The starting design was a 94-residue minibinder that laid two helices against a YigZ family protein from Liquorilactobacillus, possibly a single domain of it.

Target sequence: MINSYLTIKKAGHSEISIKKSVFICSIARTKNEDEARTFIAKTKAVYPKANHNCFAYVIGEHNEIQRESDNGEPSGTAGVPILEVLKKNDLKDVTAVVTRFFGGIKLGTGGLIRAYTQSTVSTITAIGIVKCVLQKIIYLEVSYSQHNRLKIFLEQNNITLIKADFAAVVTLQVSVASTETIAFKESVIDFLNARVTFKEGPERYVEVDYD

Starting binder sequence: SFSEEEEEALIAEAFALLSYAMDIVDAISERRRRRHRNERDRDRSFRDRRRRFLALVGLFDEFTDALEAGDGLEAFEQFLQDVARAMRRFRHSQ

Nothing here rests on a binding measurement: every structure and every effect was computed.

On the binder's first helix, Glu8 and Ile11 met target Thr109 and Gly110, Phe15 lay against target Pro81, Glu84 and Ile113, and Met22 and Asp23 flanked target Lys88. The second helix ran from target Lys131, past Leu6 and Asp90, to Arg114 and Lys19. Its middle was hydrophobic, with Phe53, Leu54, Val57 and Phe60 facing the target's helices, while charged residues formed salt bridges at either end.

## Mutant 1: Ile11Ala

With Ile11Ala, predicted affinity increased greatly. The isoleucine had rested against target Gly110, whereas the alanine touched neighboring Thr109. Glycine has no side chain, so a partner there comes up against the target's backbone, and a methyl group may fit that space more easily than a branched chain. This mutant became the current lead.

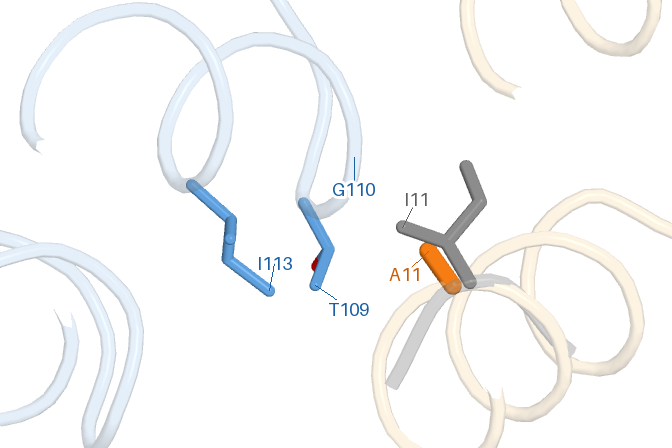
Ile11Ala beside target Thr109, Gly110 and Ile113, with the old side chain gray, the new one orange and target residues blue. Here and below, any dashes link polar atoms that lie close in one sampled model; the description keeps to bonds found in a majority of the models.

## Mutant 2: Arg50Gln, Leu54Met, Asp61Ile

Together, Arg50Gln, Leu54Met and Asp61Ile were disfavored by the calculation. Arg50 had hydrogen-bonded to target Asn89 and Thr125 and leaned on Ile129. The shorter glutamine bonded instead to the Asn89 backbone and to Tyr210. Met54 kept the contact with target Val121, and Ile61 touched target Arg114 and Gln118. Losing the arginine's reach or the aspartate's charge could have mattered, but the effects were not separated.

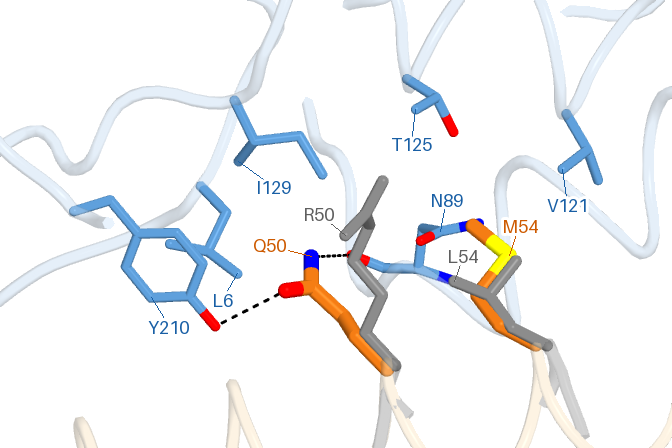
Arg50Gln and Leu54Met with target Asn89, Val121, Thr125, Ile129 and Tyr210.

## Mutant 3: Asp61Gly

Asp61Gly was predicted to bind much more weakly. The aspartate had sat against target Arg114, which glycine hardly reached, and farther along the helix binder Arg50 lost its hydrogen bond to target Asn89. Glycine removes a negative charge beside an arginine and also tends to destabilize helices, so both contact and helical structure may have suffered.

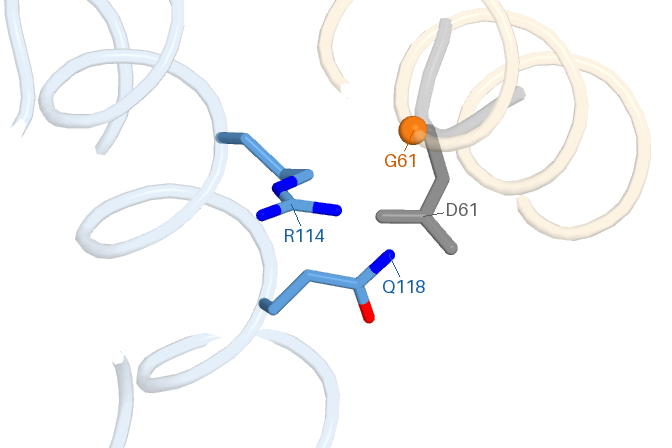
Asp61Gly near target Arg114 and Gln118.

## Mutant 4: Phe60His

Phe60His gave a far poorer predicted binder. Phenylalanine had covered both Ile113 and Arg114 of the target, but histidine retained only Ile113, and binder Thr64 also lost touch with Arg114. A smaller, polar ring is probably a poor match for a surface formed by isoleucine and the hydrocarbon stem of arginine.

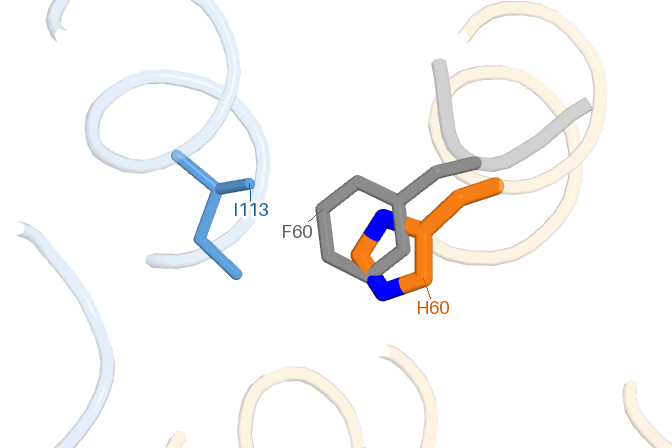
Phe60His beside target Ile113, with the old binder superimposed on the new pose.

## Mutant 5: Asp26Glu, Phe46Asp

Predicted affinity decreased with Asp26Glu and Phe46Asp. Position 26 went from no lasting contact to a faint one with target Lys88. Phe46 had lain against target Leu6 and Tyr210, whereas aspartate only grazed Tyr210, and binder Arg47 lost its hydrogen bonds to that tyrosine. A short acid would cover Leu6 poorly and might be repelled by nearby target Asp90, although the pair was only assessed together.

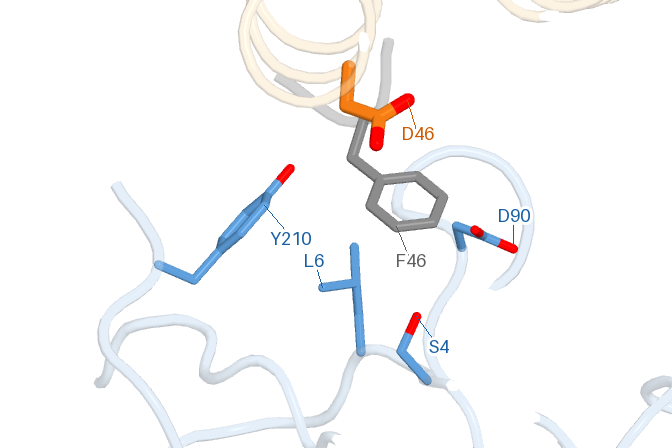
Phe46Asp among target Ser4, Leu6, Asp90 and Tyr210.

## Mutant 6: Phe15Met, Arg47Glu, Arg49Ile

The combination of Phe15Met, Arg47Glu and Arg49Ile was far less likely to bind, by the model. No reliable placement of the binder emerged, so the new contacts could not be read. Previously, Phe15 had covered the patch around target Pro81, Arg47 had hydrogen-bonded to target Tyr210, and Arg49 had formed a salt bridge with target Asp90. Disturbing these separate anchors at once may have been too much.

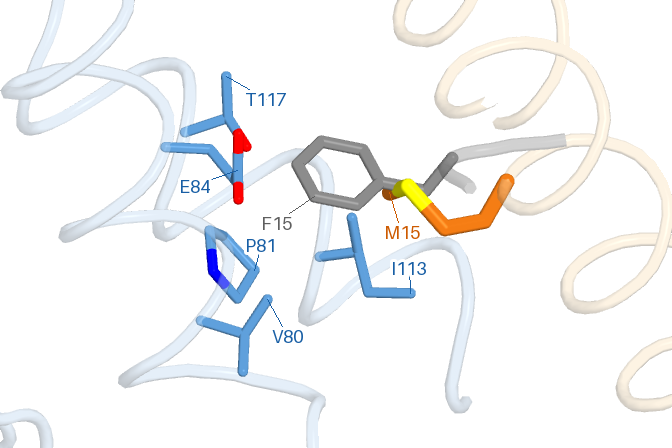
Phe15Met with target Val80, Pro81, Glu84, Ile113 and Thr117.

## Mutant 7: Ala11Leu, Thr64Ile

Ala11Leu with Thr64Ile was strongly disfavored by the calculation. Leu11 touched target Gly110 as well as Thr109, and Ile64 met target Arg114 just as threonine had, so the contacts alone did not explain the drop. Crowding at position 11 would agree with mutant 1, though a cost from Ile64 could not be excluded.

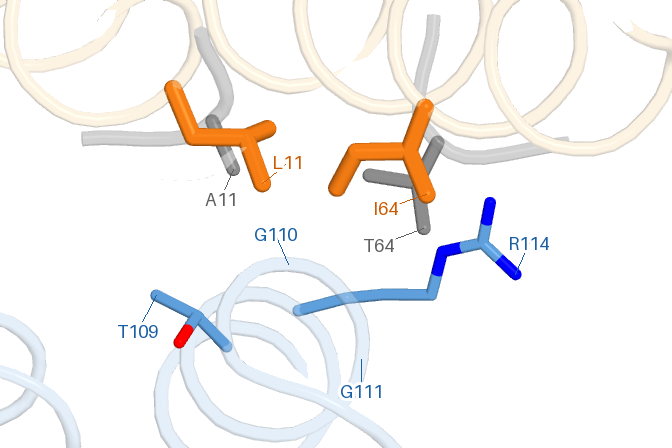
Thr64Ile and Ala11Leu around target Thr109, Gly110, Gly111 and Arg114.

## Mutant 8: Glu8Asp

Glu8Asp was predicted to bind more tightly. In the current lead, glutamate had simply rested against target Thr109, whereas aspartate also hydrogen-bonded to its side chain and backbone. Binder Thr64 gained a contact with target Gly110 too. Being one methylene shorter, aspartate probably held its carboxylate at a better distance for these bonds. The mutation was carried forward.

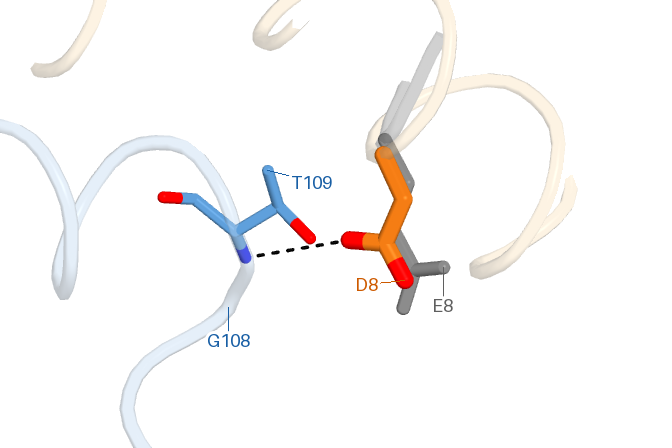
Glu8Asp next to target Gly108 and Thr109.

## Mutant 9: Asp8Glu, Phe46Ser, Leu54Gln

Asp8Glu, Phe46Ser and Leu54Gln together made a poorer predicted binder. Returning to glutamate removed the hydrogen bonds to target Thr109, undoing the previous gain. Ser46 only brushed target Leu6 and Asp90, which phenylalanine had covered, and Gln54 gave up the leucine's contact with target Val121. The lost nonpolar contact may have added to the cost.

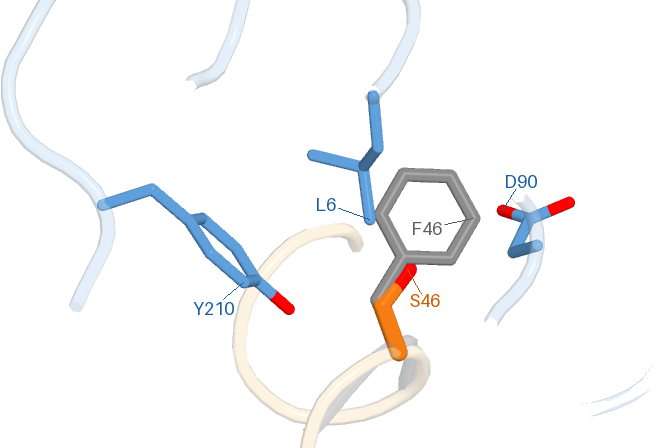
Phe46Ser with target Leu6, Asp90 and Tyr210.

## Mutant 10: Glu39Asp

Glu39Asp left predicted affinity essentially unchanged. Glutamate had formed a hydrogen bond with target Ser4 and a salt bridge with Lys131. Aspartate made neither and sat near the similarly charged target Glu180. These interactions at the end of the interface apparently contributed little, perhaps because water competes well for exposed polar groups. Glu39 stayed.

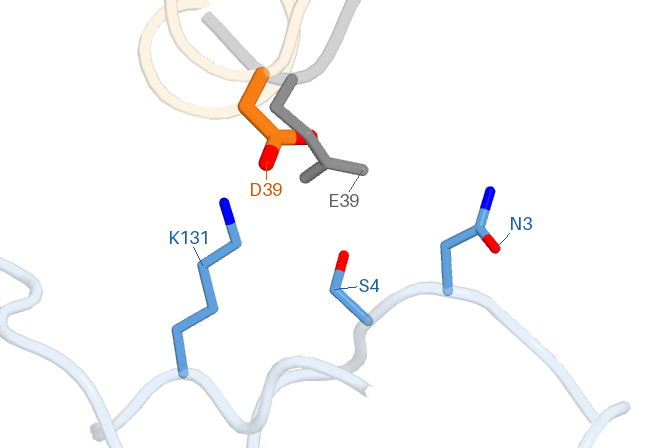
Glu39Asp near target Asn3, Ser4 and Lys131.

## Mutant 11: Arg42Leu, Arg50Phe

With Arg42Leu and Arg50Phe, the design was much less likely to bind, by the model. The complex was too uncertain to assign contacts. Arg42 had hydrogen-bonded to target Ser4, and Arg50 to target Asn89 and Thr125, bonds that neither hydrophobic side chain can make. As in mutant 2, suspicion fell on losing Arg50, without isolating it.

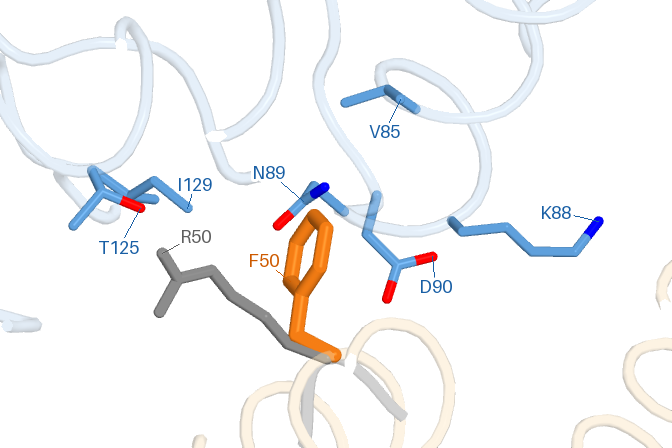
Arg50Phe near target Asn89, Thr125 and Ile129, with the mutant superimposed on the earlier design's pose.

## Mutant 12: Met22Ser, Phe46Tyr

Predicted affinity increased with Met22Ser and Phe46Tyr. Serine replaced the methionine's nonpolar contact with target Lys88 by a hydrogen bond, and binder Asp26 formed a salt bridge to the same lysine. Tyr46 kept target Leu6 and Asp90 and also touched Tyr210. Either the polar surroundings for Lys88 or the tyrosine's wider coverage could have helped, and both mutations entered the current lead.

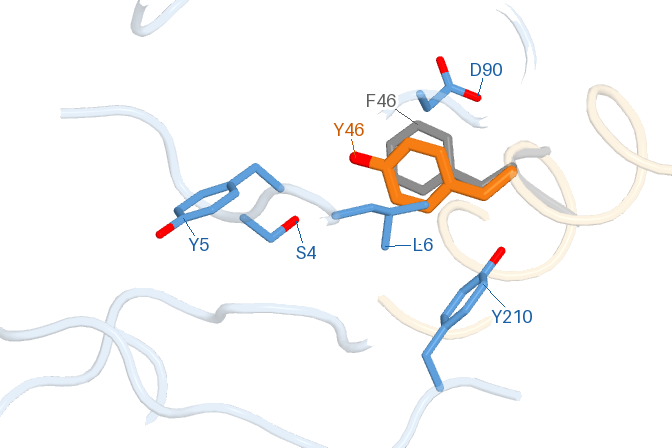
Phe46Tyr among target Ser4, Tyr5, Leu6, Asp90 and Tyr210.

## Mutant 13: Phe15Ile

Phe15Ile was predicted to bind more weakly. The ring had spanned target Pro81, Glu84 and Ile113, while isoleucine reached only Ile113. Isoleucine branches close to the backbone, so it probably could not extend across this patch despite being hydrophobic.

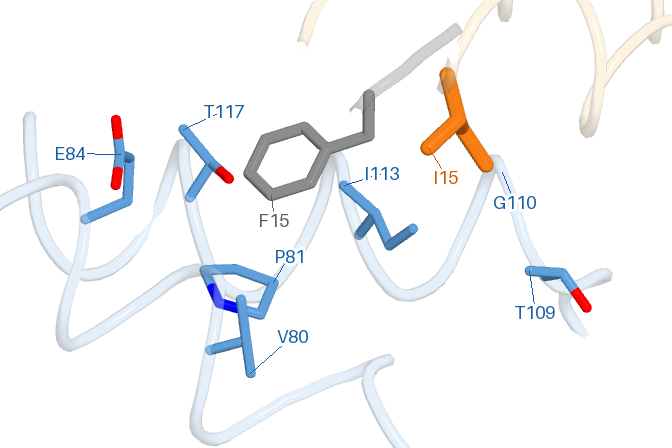
Phe15Ile facing target Val80, Pro81, Glu84 and Ile113.

## Mutant 14: Glu68Ala

The calculation was about neutral on Glu68Ala. The salt bridge to target Lys19 disappeared and alanine found no regular partner, while binder Thr64 gained a hydrogen bond to target Arg114. That bond may have compensated, or this outlying salt bridge may have been worth little. The current lead kept Glu68.

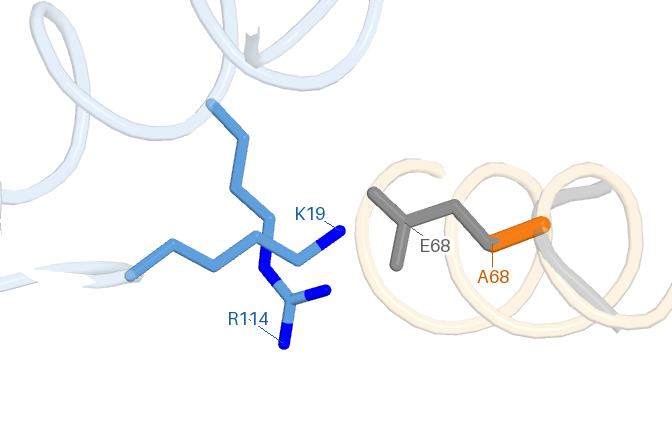
Glu68Ala near target Lys19 and Arg114.

## Mutant 15: Ser19Val, Asp26Phe, Tyr46Gln

Ser19Val, Asp26Phe and Tyr46Gln were jointly favored by the calculation. Valine settled against target Glu84, which serine had only skimmed. Phe26 traded the salt bridge with target Lys88 for nonpolar contact, and binder Ser22 lost its hydrogen bond there. Gln46 still covered target Leu6 and Asp90, though not Tyr210, and binder Phe15 now reached target Val80.

Glutamate and lysine have hydrocarbon stems, and covering them may have outweighed the lost polar bonds. No single mutation could be credited, and all three were retained.

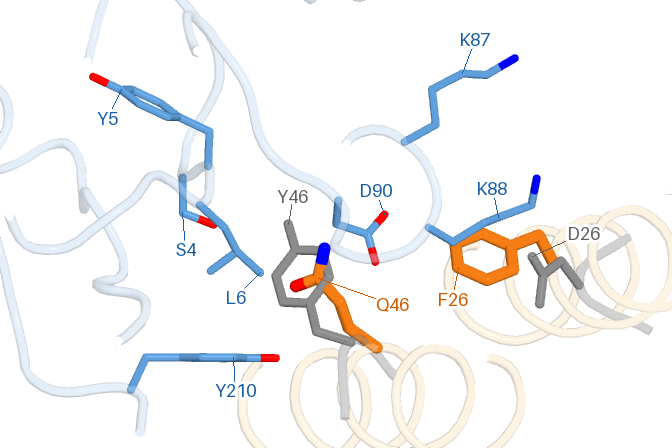
Tyr46Gln and Asp26Phe with target Leu6, Lys87, Lys88, Asp90 and Tyr210.

## Mutant 16: Asp8Ser, Phe53Gln

Predicted affinity decreased sharply with Asp8Ser and Phe53Gln. Serine still hydrogen-bonded to the side chain of target Thr109, but no longer to its backbone. Gln53 kept target Lys88 but lost Val85, and binder Phe26 and Gln46 came away from their partners. Replacing a central aromatic ring may have loosened the surrounding interface, alongside a weaker hold at position 8.

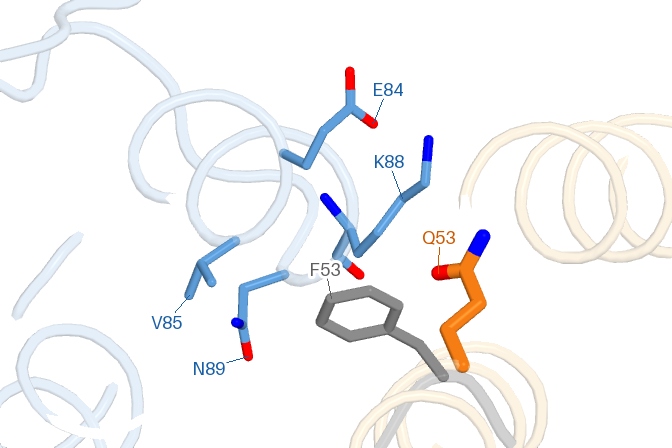
Phe53Gln beside target Glu84, Val85, Lys88 and Asn89.

## Mutant 17: Asp23Gly, Phe60Ala, Asp65Ala

The mutant carrying Asp23Gly, Phe60Ala and Asp65Ala was less likely to bind, by the model. Salt bridges from Asp23 to target Lys88 and from Asp65 to target Arg114 vanished, as did the ring's contact with target Ile113 and Arg114. Binder Asp8 shifted toward the backbone of target Gly110 and Gly111. Those new bonds, and relief of the repulsion between Asp23 and target Glu84, may have offset part of the loss.

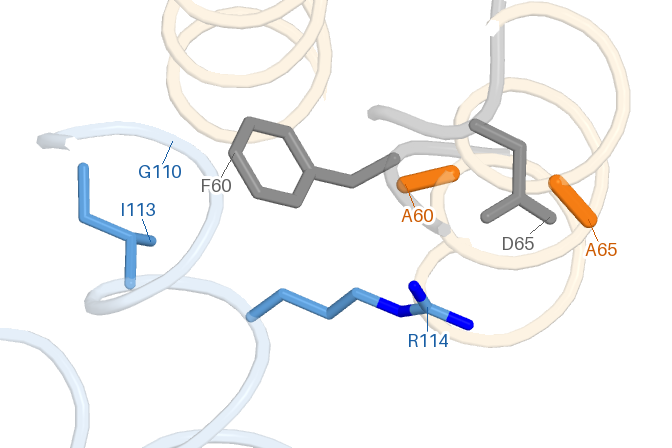
Phe60Ala and Asp65Ala with target Gly110, Ile113 and Arg114.

## Mutant 18: Phe15Leu

Phe15Leu was predicted to bind about as tightly as the current lead. Leucine lost target Val80 but kept Pro81 and Ile113. Since isoleucine had missed Pro81 in mutant 13, reach seemed to matter more here than aromaticity. Phe15 was left in place.

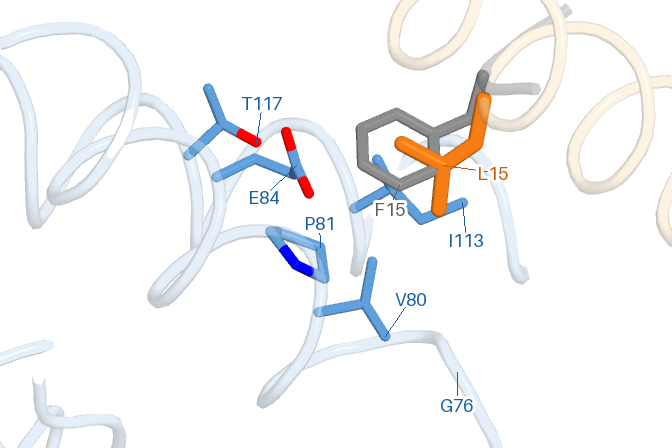
Phe15Leu facing target Val80, Pro81, Glu84 and Ile113.

## The final design

The best design was mutant 15, a far better predicted binder than the start, with a confidently modelled interface. It carried Glu8Asp, Ile11Ala, Ser19Val, Met22Ser, Asp26Phe and Phe46Gln.

Final binder sequence: SFSEEEEDALAAEAFALLVYASDIVFAISERRRRRHRNERDRDRSQRDRRRRFLALVGLFDEFTDALEAGDGLEAFEQFLQDVARAMRRFRHSQ

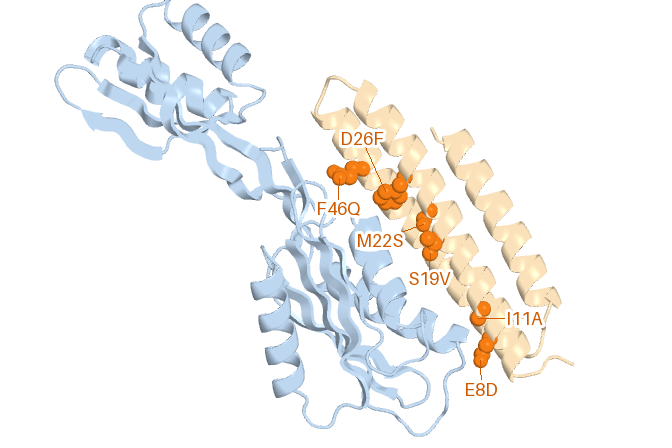
The final complex, with the target pale blue, the binder pale orange and the side chains that differ from the start shown as orange spheres.

## What this target wants

Near target Thr109 and Gly110, the predictions favored short side chains: alanine at binder position 11 and a hydrogen-bonding aspartate at 8. Across the middle they favored hydrophobic coverage, with phenylalanine or leucine at 15 reaching target Pro81 and Ile113, and Phe60 against target Ile113 and Arg114. Asp61 was also preferred to glycine beside that arginine.

Evidence from combined mutations was less direct. It supported keeping Phe53 on target Val85, Leu54 on target Val121, and Arg50 for hydrogen bonding to target Asn89. Position 46 accepted phenylalanine, tyrosine or glutamine, all long enough to cover target Leu6, and the best design placed Val19 and Phe26 against target Glu84 and Lys88. The outlying salt bridges from positions 39 and 68 each appeared dispensable.

The predictions argued against bulk at 11, isoleucine at 15, histidine at 60 and glycine at 61, and more tentatively against short polar residues at 46 or removing the arginines at 47, 49 and 50.